Substitutions in a nanobody directed at ferredoxin

The nanobody covers a patch of ferredoxin made of a cysteine-rich loop, a second loop running from a methionine to a lysine, and the aromatic face of a helix near the C-terminus. All structures and effects on binding described here are computed rather than measured.

Target sequence: MEQNFNVTIRLNGKTQTFSCSSDQTIISGAESAGIELPSSCCAGLCTTCAARLSEGKIDQPDAMGIKPELQDEGYVLLCVAYPRSDLSIEAGQEDALYEAQFGQYQK

Starting nanobody: QVKLEESGGGLVQAGRSLRLSCAASEHIGNYDLLGWFRQAPGKERESVAVIFVDDGFKSYADSVKGRFTISRDNAKKTLYLQMNSLKPEDTAVYYCAAINLLSGDPDSWGQGTQVTVSS

Folding the sequences together gives this model.
Amino acid sequence: MEQNFNVTIRLNGKTQTFSCSSDQTIISGAESAGIELPSSCCAGLCTTCAARLSEGKIDQPDAMGIKPELQDEGYVLLCVAYPRSDLSIEAGQEDALYEAQFGQYQK
Amino acid sequence: QVKLEESGGGLVQAGRSLRLSCAASEHIGNYDLLGWFRQAPGKERESVAVIFVDDGFKSYADSVKGRFTISRDNAKKTLYLQMNSLKPEDTAVYYCAAINLLSGDPDSWGQGTQVTVSS
Repeated sequence: MEQNFNVTIRLNGKTQTFSCSSDQTIISGAESAGIELPSSCCAGLCTTCAARLSEGKIDQPDAMGIKPELQDEGYVLLCVAYPRSDLSIEAGQEDALYEAQFGQYQK
Repeated sequence: QVKLEESGGGLVQAGRSLRLSCAASEHIGNYDLLGWFRQAPGKERESVAVIFVDDGFKSYADSVKGRFTISRDNAKKTLYLQMNSLKPEDTAVYYCAAINLLSGDPDSWGQGTQVTVSS
């Protein structure tokens, strides 16, 4: 059954809330609400839309650009993530995700 | 900029195998991710398989898990996709890509190679 959830997104100190269907991606829901978020879709490999979930549940089976342990830490790709509850999300986390995935292997 | 060239596509019967190759003009170890994508007629491009260059971690789309294997040979500057137990649903143009996450989306795509799977 399709449900709508309230998504609260923080980006650059600004907090915005919008309704997002369980059948649409979070980025699509934000676009429908006129909210501009970082994105550059590469079929789940784009990390421009990287965010960190602080509350709620999502489903992101196509998030192939995030290693499993980082997904367990709450990292999500908004372009392929679907809401499964009301959410609280910190957007703009591309650099943080990159550092978390690759930072200790710097040459 | 890396130049990528796919090969190995063709017409094949369901249940058979193909191996795709992606030759690169420079070392592929300079990228964060290497991947294979596909696009069937009338459909959006979708991710098939990816390798994380730093540690070799591999991820696959659910539709190909257990049938497809991604690999690479850095000395040959080549990325591979072994496709076993092919199905008609696998019919698509297959593309390889080399991706540096912080410098943008994958601007380095090959021209694609057609894979057609007949029943």

Numbering is sequential along each chain and follows no antibody scheme. Substitutions are always in the binder, and each step is built on and compared with the best design so far.

1. With tyrosine in place of Asp54, serine in place of Asp55 and asparagine in place of Phe57, predicted binding is much weaker. Both CDR2 aspartates originally form salt bridges with target Lys67, and Phe57 rests on target Pro68. The variant cannot be placed reliably, plausibly because it gives up charge pairing and ring packing together. The starting design stays.

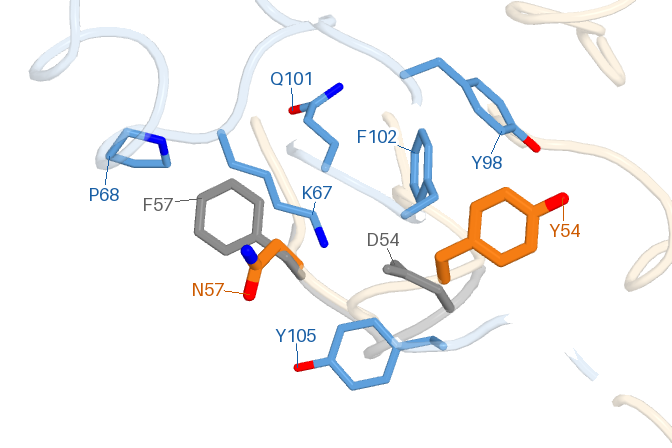
Tyr54 and Asn57, with the variant laid onto the earlier pose, near target Lys67, Pro68 and Phe102; old side chains are gray, new ones orange and target residues blue. Here and below, any dashes link polar atoms that lie close in one sampled model; the text goes by what most predictions agree on, which may be fewer bonds.

2. With arginine in place of Ser59, glutamine in place of Leu101 and arginine in place of Leu102, predicted affinity increases. In CDR2, Arg59 adds hydrogen bonds to the target backbone at Ala63 and Ile66. In CDR3, the new glutamine keeps leucine's packing against target Thr47 and Phe102, while its amide bonds to the target's Gly65 backbone and Gln101 side chain. Arg102 still lies against target Tyr98 but leaves Glu94. The added hydrogen bonds may explain the gain, and all three substitutions are carried forward.

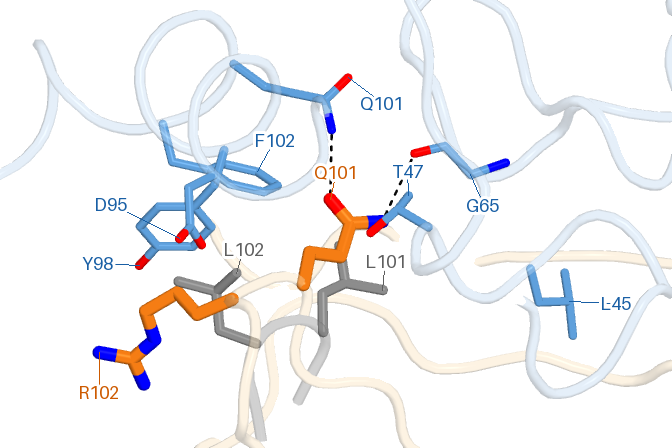
Binder Gln101 and Arg102 with target Thr47, Gly65, Tyr98, Gln101 and Phe102.

3. With tyrosine in place of both Asp32 and Ser103, the design comes out behind in the prediction. Asp32 in CDR1 lies against target Phe102, and Ser103 in CDR3 hydrogen-bonds to target Asp95. Tyr32 finds no lasting partner and Tyr103 only grazes target Ser40, so the larger rings seem to give up useful contacts for little return. Neither is kept.

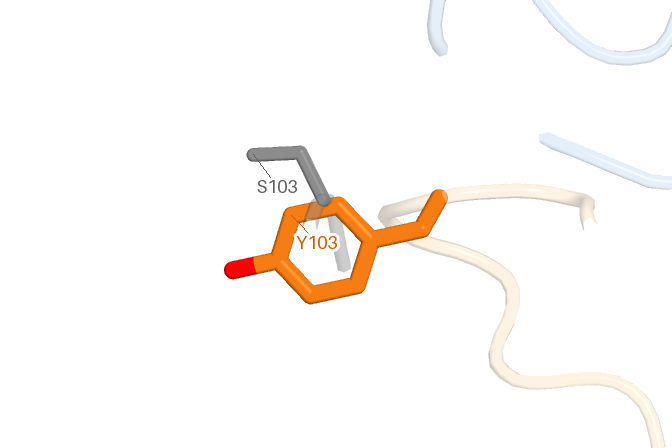
Tyrosine in place of Ser103, with the old binder laid onto the new pose and no target residue close enough to draw.

4. With tyrosine in place of Asp32, tryptophan in place of Phe52 and leucine in place of Arg59, the design is far less likely to bind, by the model. No dependable binding geometry emerges. Phe52 sits against target Gly65, Lys67 and Phe102, where tryptophan may be too bulky, and leucine cannot make the side-chain hydrogen bonds of Arg59. The causes cannot be separated, and all three are dropped.

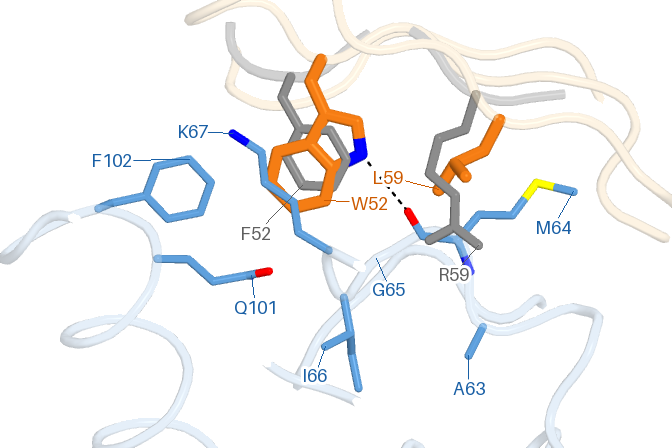
Trp52 and Leu59 with target Ala63 to Lys67 and Phe102.

5. With arginine in place of Leu33, the modelled interaction gets weaker. This CDR1 leucine packs against target Leu45 and Gly65, whereas arginine hydrogen-bonds to the Leu45 backbone. Binder Gln101 also loses its contacts with target Gly65, Gln101 and Phe102. A long, charged side chain appears to suit this nonpolar spot poorly, and leucine stays.

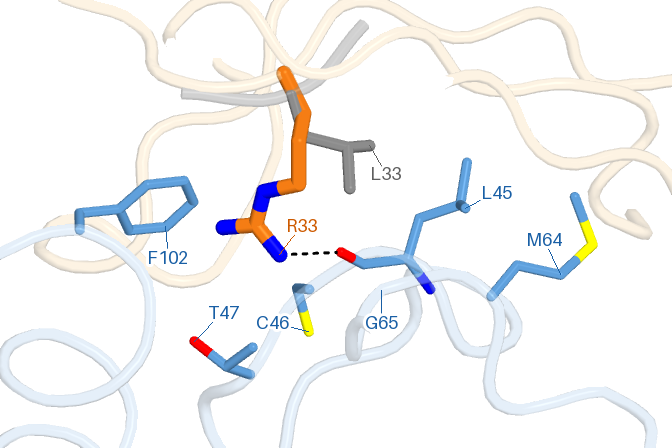
Arginine in place of Leu33, near target Leu45, Gly65 and Phe102.

6. With glutamate in place of Asp32 and serine in place of Asp55, predicted affinity decreases. Glu32 keeps the contact with target Phe102 and adds packing and a hydrogen bond to Tyr98, but Ser55 only brushes target Lys67, where aspartate forms a salt bridge. The binder shifts, and its framework lets go of target Cys41 and Ala43. These losses may outweigh the gains, and the pair is discarded.

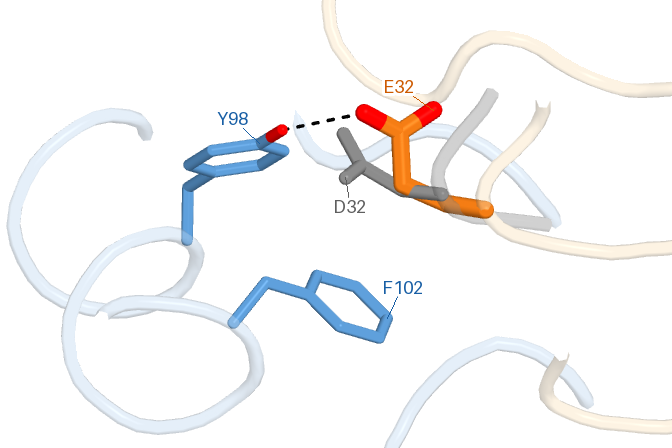
Glutamate in place of Asp32, beside target Tyr98 and Phe102.

7. With threonine in place of Lys58, predicted binding is essentially unchanged. Neither side chain at this CDR2 position makes lasting contact with the target, which probably explains the indifference. Lysine is retained.

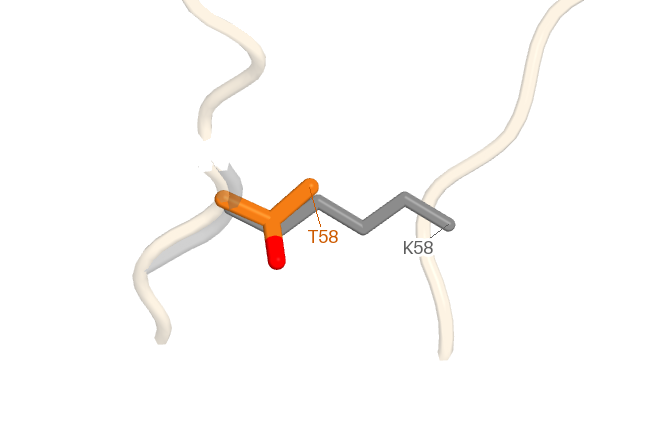
Threonine in place of Lys58, with no target residue close enough to draw.

8. With valine in place of Ile99, leucine in place of Gln101 and lysine in place of Arg102, predicted binding is weaker. The shorter valine hardly reaches target Leu45 and Cys46, which isoleucine packs against. Leu101 gains a backbone hydrogen bond to target Thr47 but lacks the amide that bonds to target Gly65 and Gln101. Lys102 forms a salt bridge with target Asp95, while binder Ser103 loses its backbone bond to that residue. The trade appears unfavorable, and CDR3 stays as it is.

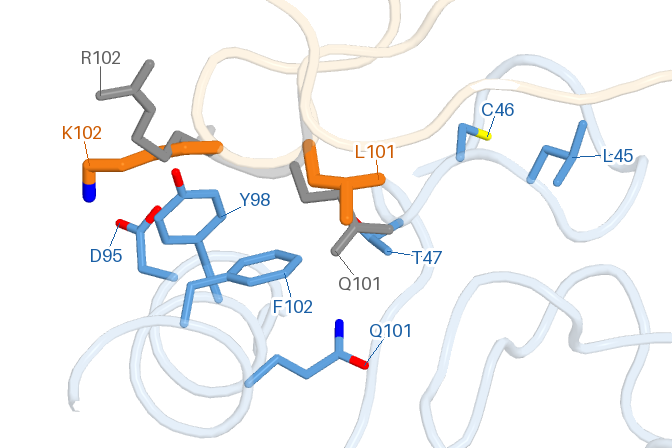
Leu101 and Lys102 with target Thr47, Asp95, Tyr98, Gln101 and Phe102.

9. With serine in place of Asp107, the modelled interaction gets stronger. The CDR3 aspartate lies against target Cys46, whereas serine has no persistent contact. Elsewhere, binder Asp32 gains a salt bridge with target Lys107, and binder Gln101 a hydrogen bond to the target's Leu45 backbone. Removing an unpaired charge from beside the cysteine-rich loop may let the binder settle better. Ser107 is carried forward.

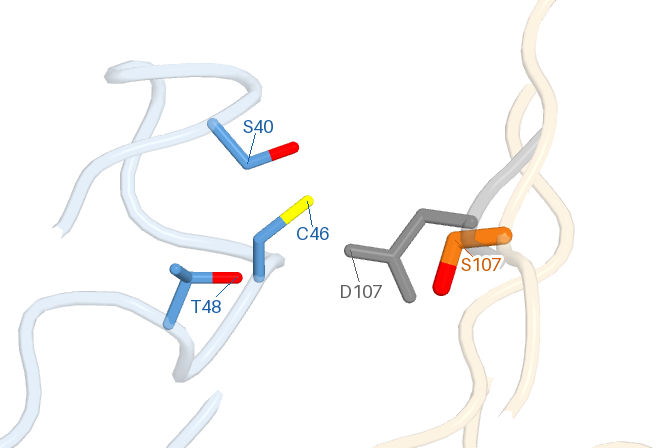
Serine in place of Asp107, near target Ser40, Cys46 and Thr48.

10. With aspartate in place of Gly29 and serine in place of Arg59, the design comes out ahead in the prediction. Position 29 in CDR1 has no regular target partner before or after. Ser59, the starting residue, gives up arginine's bonds to target Ala63 and Ile66 and only skims Met64. The contacts do not explain the gain, although they suggest that Arg59 is dispensable. Both substitutions are kept.

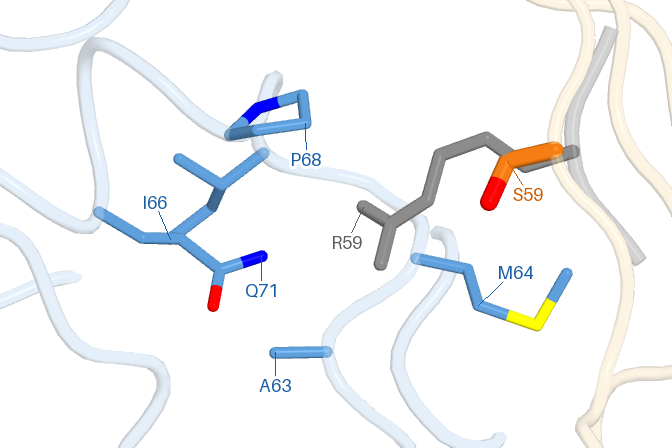
Serine in place of Arg59, near target Ala63, Met64 and Ile66.

11. Threonine in place of Lys58, now on the updated design, leaves predicted affinity about the same. Both residues again stay clear of the target, and the best design so far keeps its lysine.

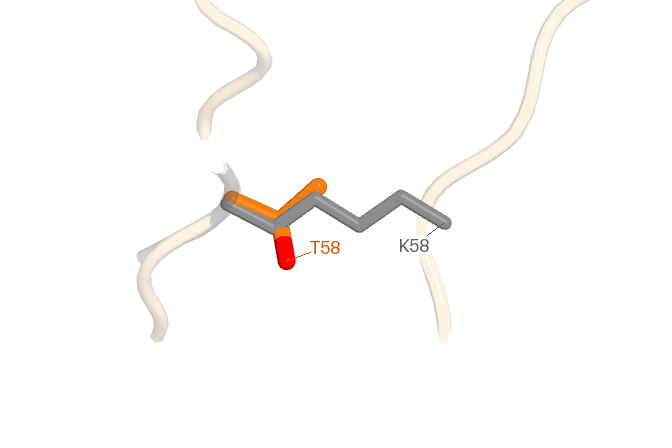
Thr58 and the lysine it replaces, with no target residue near enough to show.

12. With phenylalanine in place of Leu33, serine in place of Phe52 and tyrosine in place of Gln101, predicted affinity decreases sharply. The original residues together contact both target loops and the helix, and the variant has no trustworthy placement. Losing the Phe52 ring and the glutamine amide while enlarging position 33 probably disturbs the center of the interface. None is adopted.

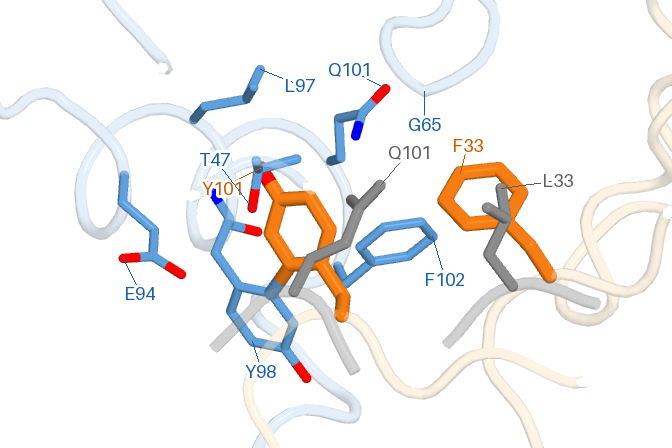
Tyr101 and Phe33 with target Thr47, Gly65, Tyr98 and Phe102.

13. With phenylalanine in place of Leu33 alone, the modelled interaction gets much weaker. The ring lies against target Gly65 instead of Leu45, and binder Phe52 and Ile99 lose touch with target Ile66 and Cys46, respectively. As arginine also does worse here, the position seems to need leucine's shape as well as its nonpolar character. Leucine remains.

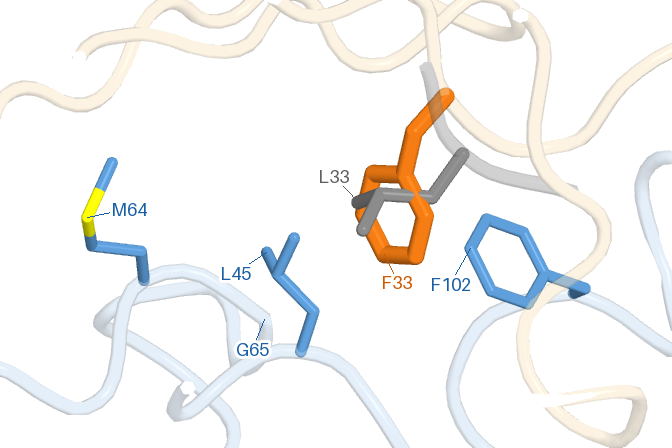
Phenylalanine in place of Leu33, near target Leu45, Met64 and Gly65.

14. With aspartate in place of Phe52, the design falls far behind in the prediction. Phenylalanine packs against target Gly65, Ile66, Lys67 and Phe102, while aspartate offers only a salt bridge to Lys67. The binder moves, and its Asp54 loses both Lys67 and Phe102. The new charge seems merely to displace an existing pairing at the cost of a well-fitted ring, so Phe52 stays.

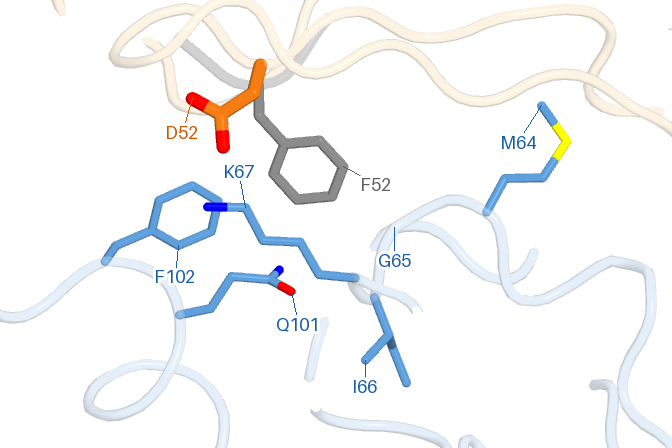
Aspartate in place of Phe52, with target Gly65, Ile66, Lys67 and Phe102.

15. With isoleucine in place of Leu33 and glutamate in place of Pro106, the design is much less likely to bind, by the model. Like phenylalanine, isoleucine contacts target Gly65 instead of Leu45. Position 106 has no steady partner either way, although removing proline could loosen CDR3. Either substitution may be responsible, and both are dropped.

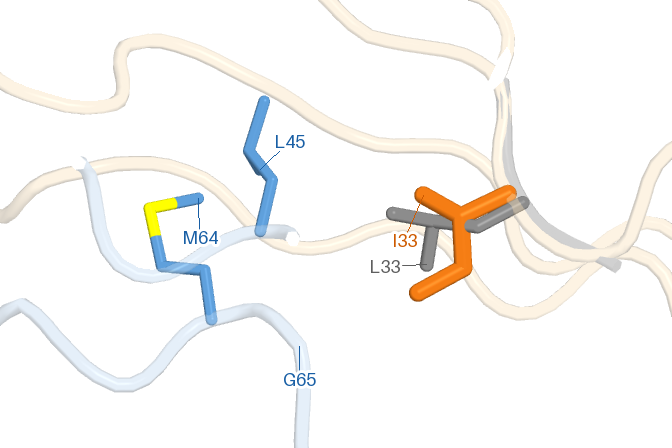
Isoleucine in place of Leu33, near target Leu45, Met64 and Gly65.

16. With isoleucine in place of Leu33 and methionine in place of Gly104, predicted binding is far weaker. Ile33 again trades target Leu45 for Gly65, and Met104 only grazes target Thr48, where glycine has no lasting contact. Binder Gln101 gains a hydrogen bond to target Thr47 but loses those to Leu45 and Gly65, and binder Asp32 loses its bond to target Tyr98. The pair appears to unsettle its neighbors and is not kept.

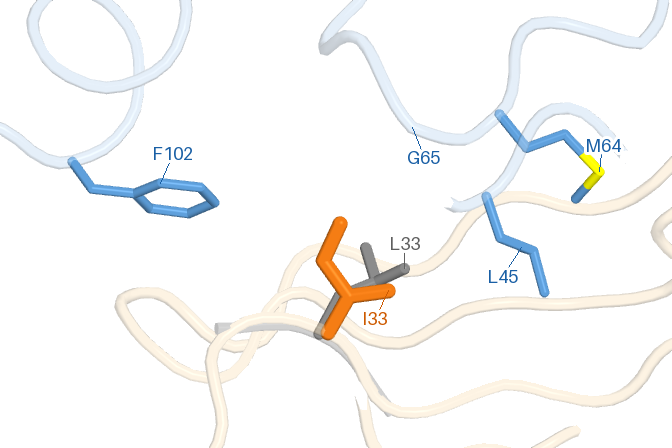
Isoleucine in place of Leu33, with target Leu45, Gly65 and Phe102.

17. With methionine in place of Phe57, valine in place of Arg102 and aspartate in place of Ser103, predicted affinity decreases greatly. Met57 keeps the contact with target Pro68 and adds Lys67, and Val102 still meets target Tyr98. Asp103, however, loses serine's hydrogen bonds to target Asp95. Removing a positive charge and adding a negative one near this acidic residue is a plausible cause. The set is discarded.

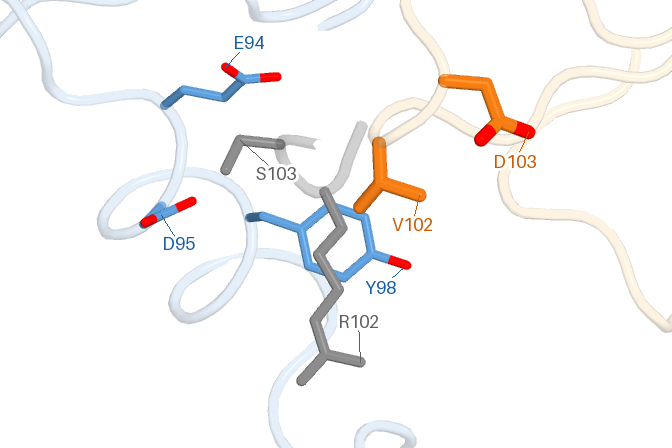
Val102 and Asp103 with target Glu94, Asp95 and Tyr98.

18. With glutamate in place of Val50, the modelled interaction gets far weaker. Both residues at this CDR2 position pack against target Leu45 and Met64, but glutamate presumably pays for burying a charge between nonpolar side chains. Binder Asp32 also loses its bond to target Tyr98, and binder Phe52 its contact with target Ile66. Valine is retained.

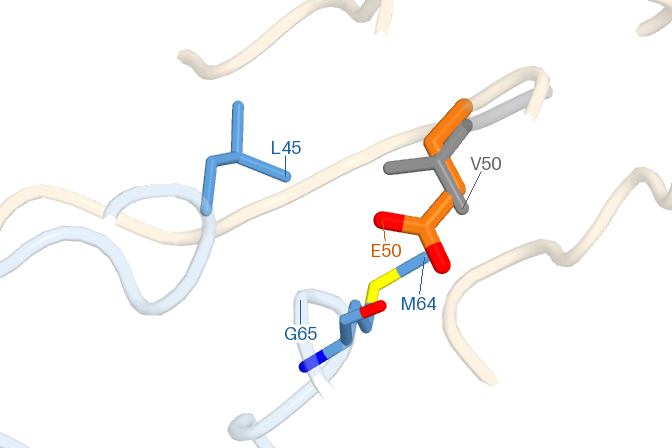
Glutamate in place of Val50, beside target Leu45, Met64 and Gly65.

19. With threonine in place of Ile28 and methionine in place of Gly104, the design comes out far behind in the prediction. Neither original residue has a steady target partner, Thr28 finds none, and Met104 only brushes target Ser40. Binder Ile99 and Gln101 lose their packing against target Cys46 and Phe102, respectively. Direct contacts explain little, but Met104 also features in step 16, so CDR3 may need glycine's flexibility. Neither substitution is kept.

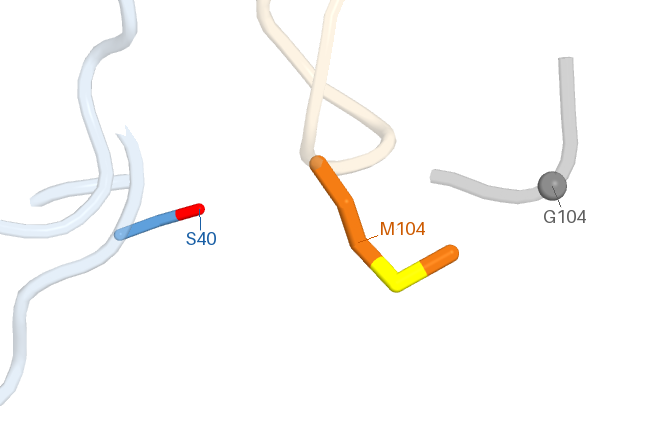
Methionine in place of Gly104, near target Ser40, with the old binder laid onto the new pose.

The best design overall is that of step 10, which differs from the start by Asp29, Gln101, Arg102 and Ser107. Its predicted binding is much stronger than the starting nanobody's, and the modelled interface carries moderate confidence.

Final nanobody: QVKLEESGGGLVQAGRSLRLSCAASEHIDNYDLLGWFRQAPGKERESVAVIFVDDGFKSYADSVKGRFTISRDNAKKTLYLQMNSLKPEDTAVYYCAAINQRSGDPSSWGQGTQVTVSS

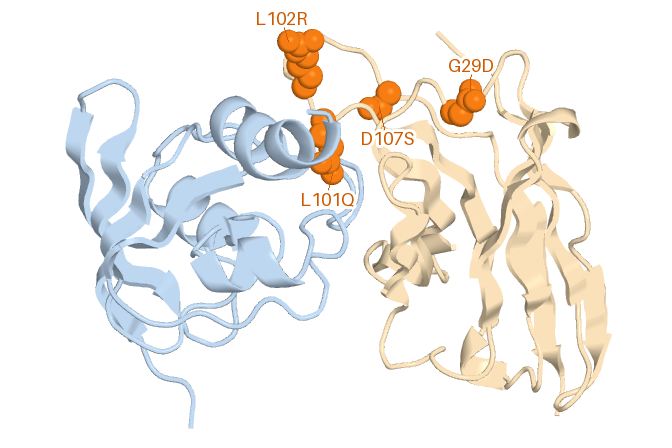
The final complex, with the target pale blue, the binder pale orange and the side chains that differ from the start as orange spheres.

Against this target, the predictions favor a closely fitted nonpolar center. Binder Leu33, Val50 and Ile99 gather around target Leu45, with Val50 also meeting Met64, and binder Phe52 spans target Gly65 to Lys67 and Phe102. The framework extends the contact along the cysteine-rich loop through binder Phe37, Arg45, Ser47 and Trp109.

Around that center they favor matched polar groups, although these are varied only in combination: aspartates at binder positions 54 and 55 for target Lys67, aspartate at 32 for target Tyr98, serine at 103 for target Asp95, and glutamine at 101 to hydrogen-bond to both loops and the helix. Binder Phe57 and Arg102 supply packing against target Pro68 and Tyr98, and serine is preferred to aspartate at binder position 107.

The predictions disfavor a charge at binder positions 33, 50 or 52 and an aromatic ring at 33, even when the substitution brings a new hydrogen bond or salt bridge. Less certainly, they argue against isoleucine at 33, an acid at 103 and a large side chain in place of Gly104.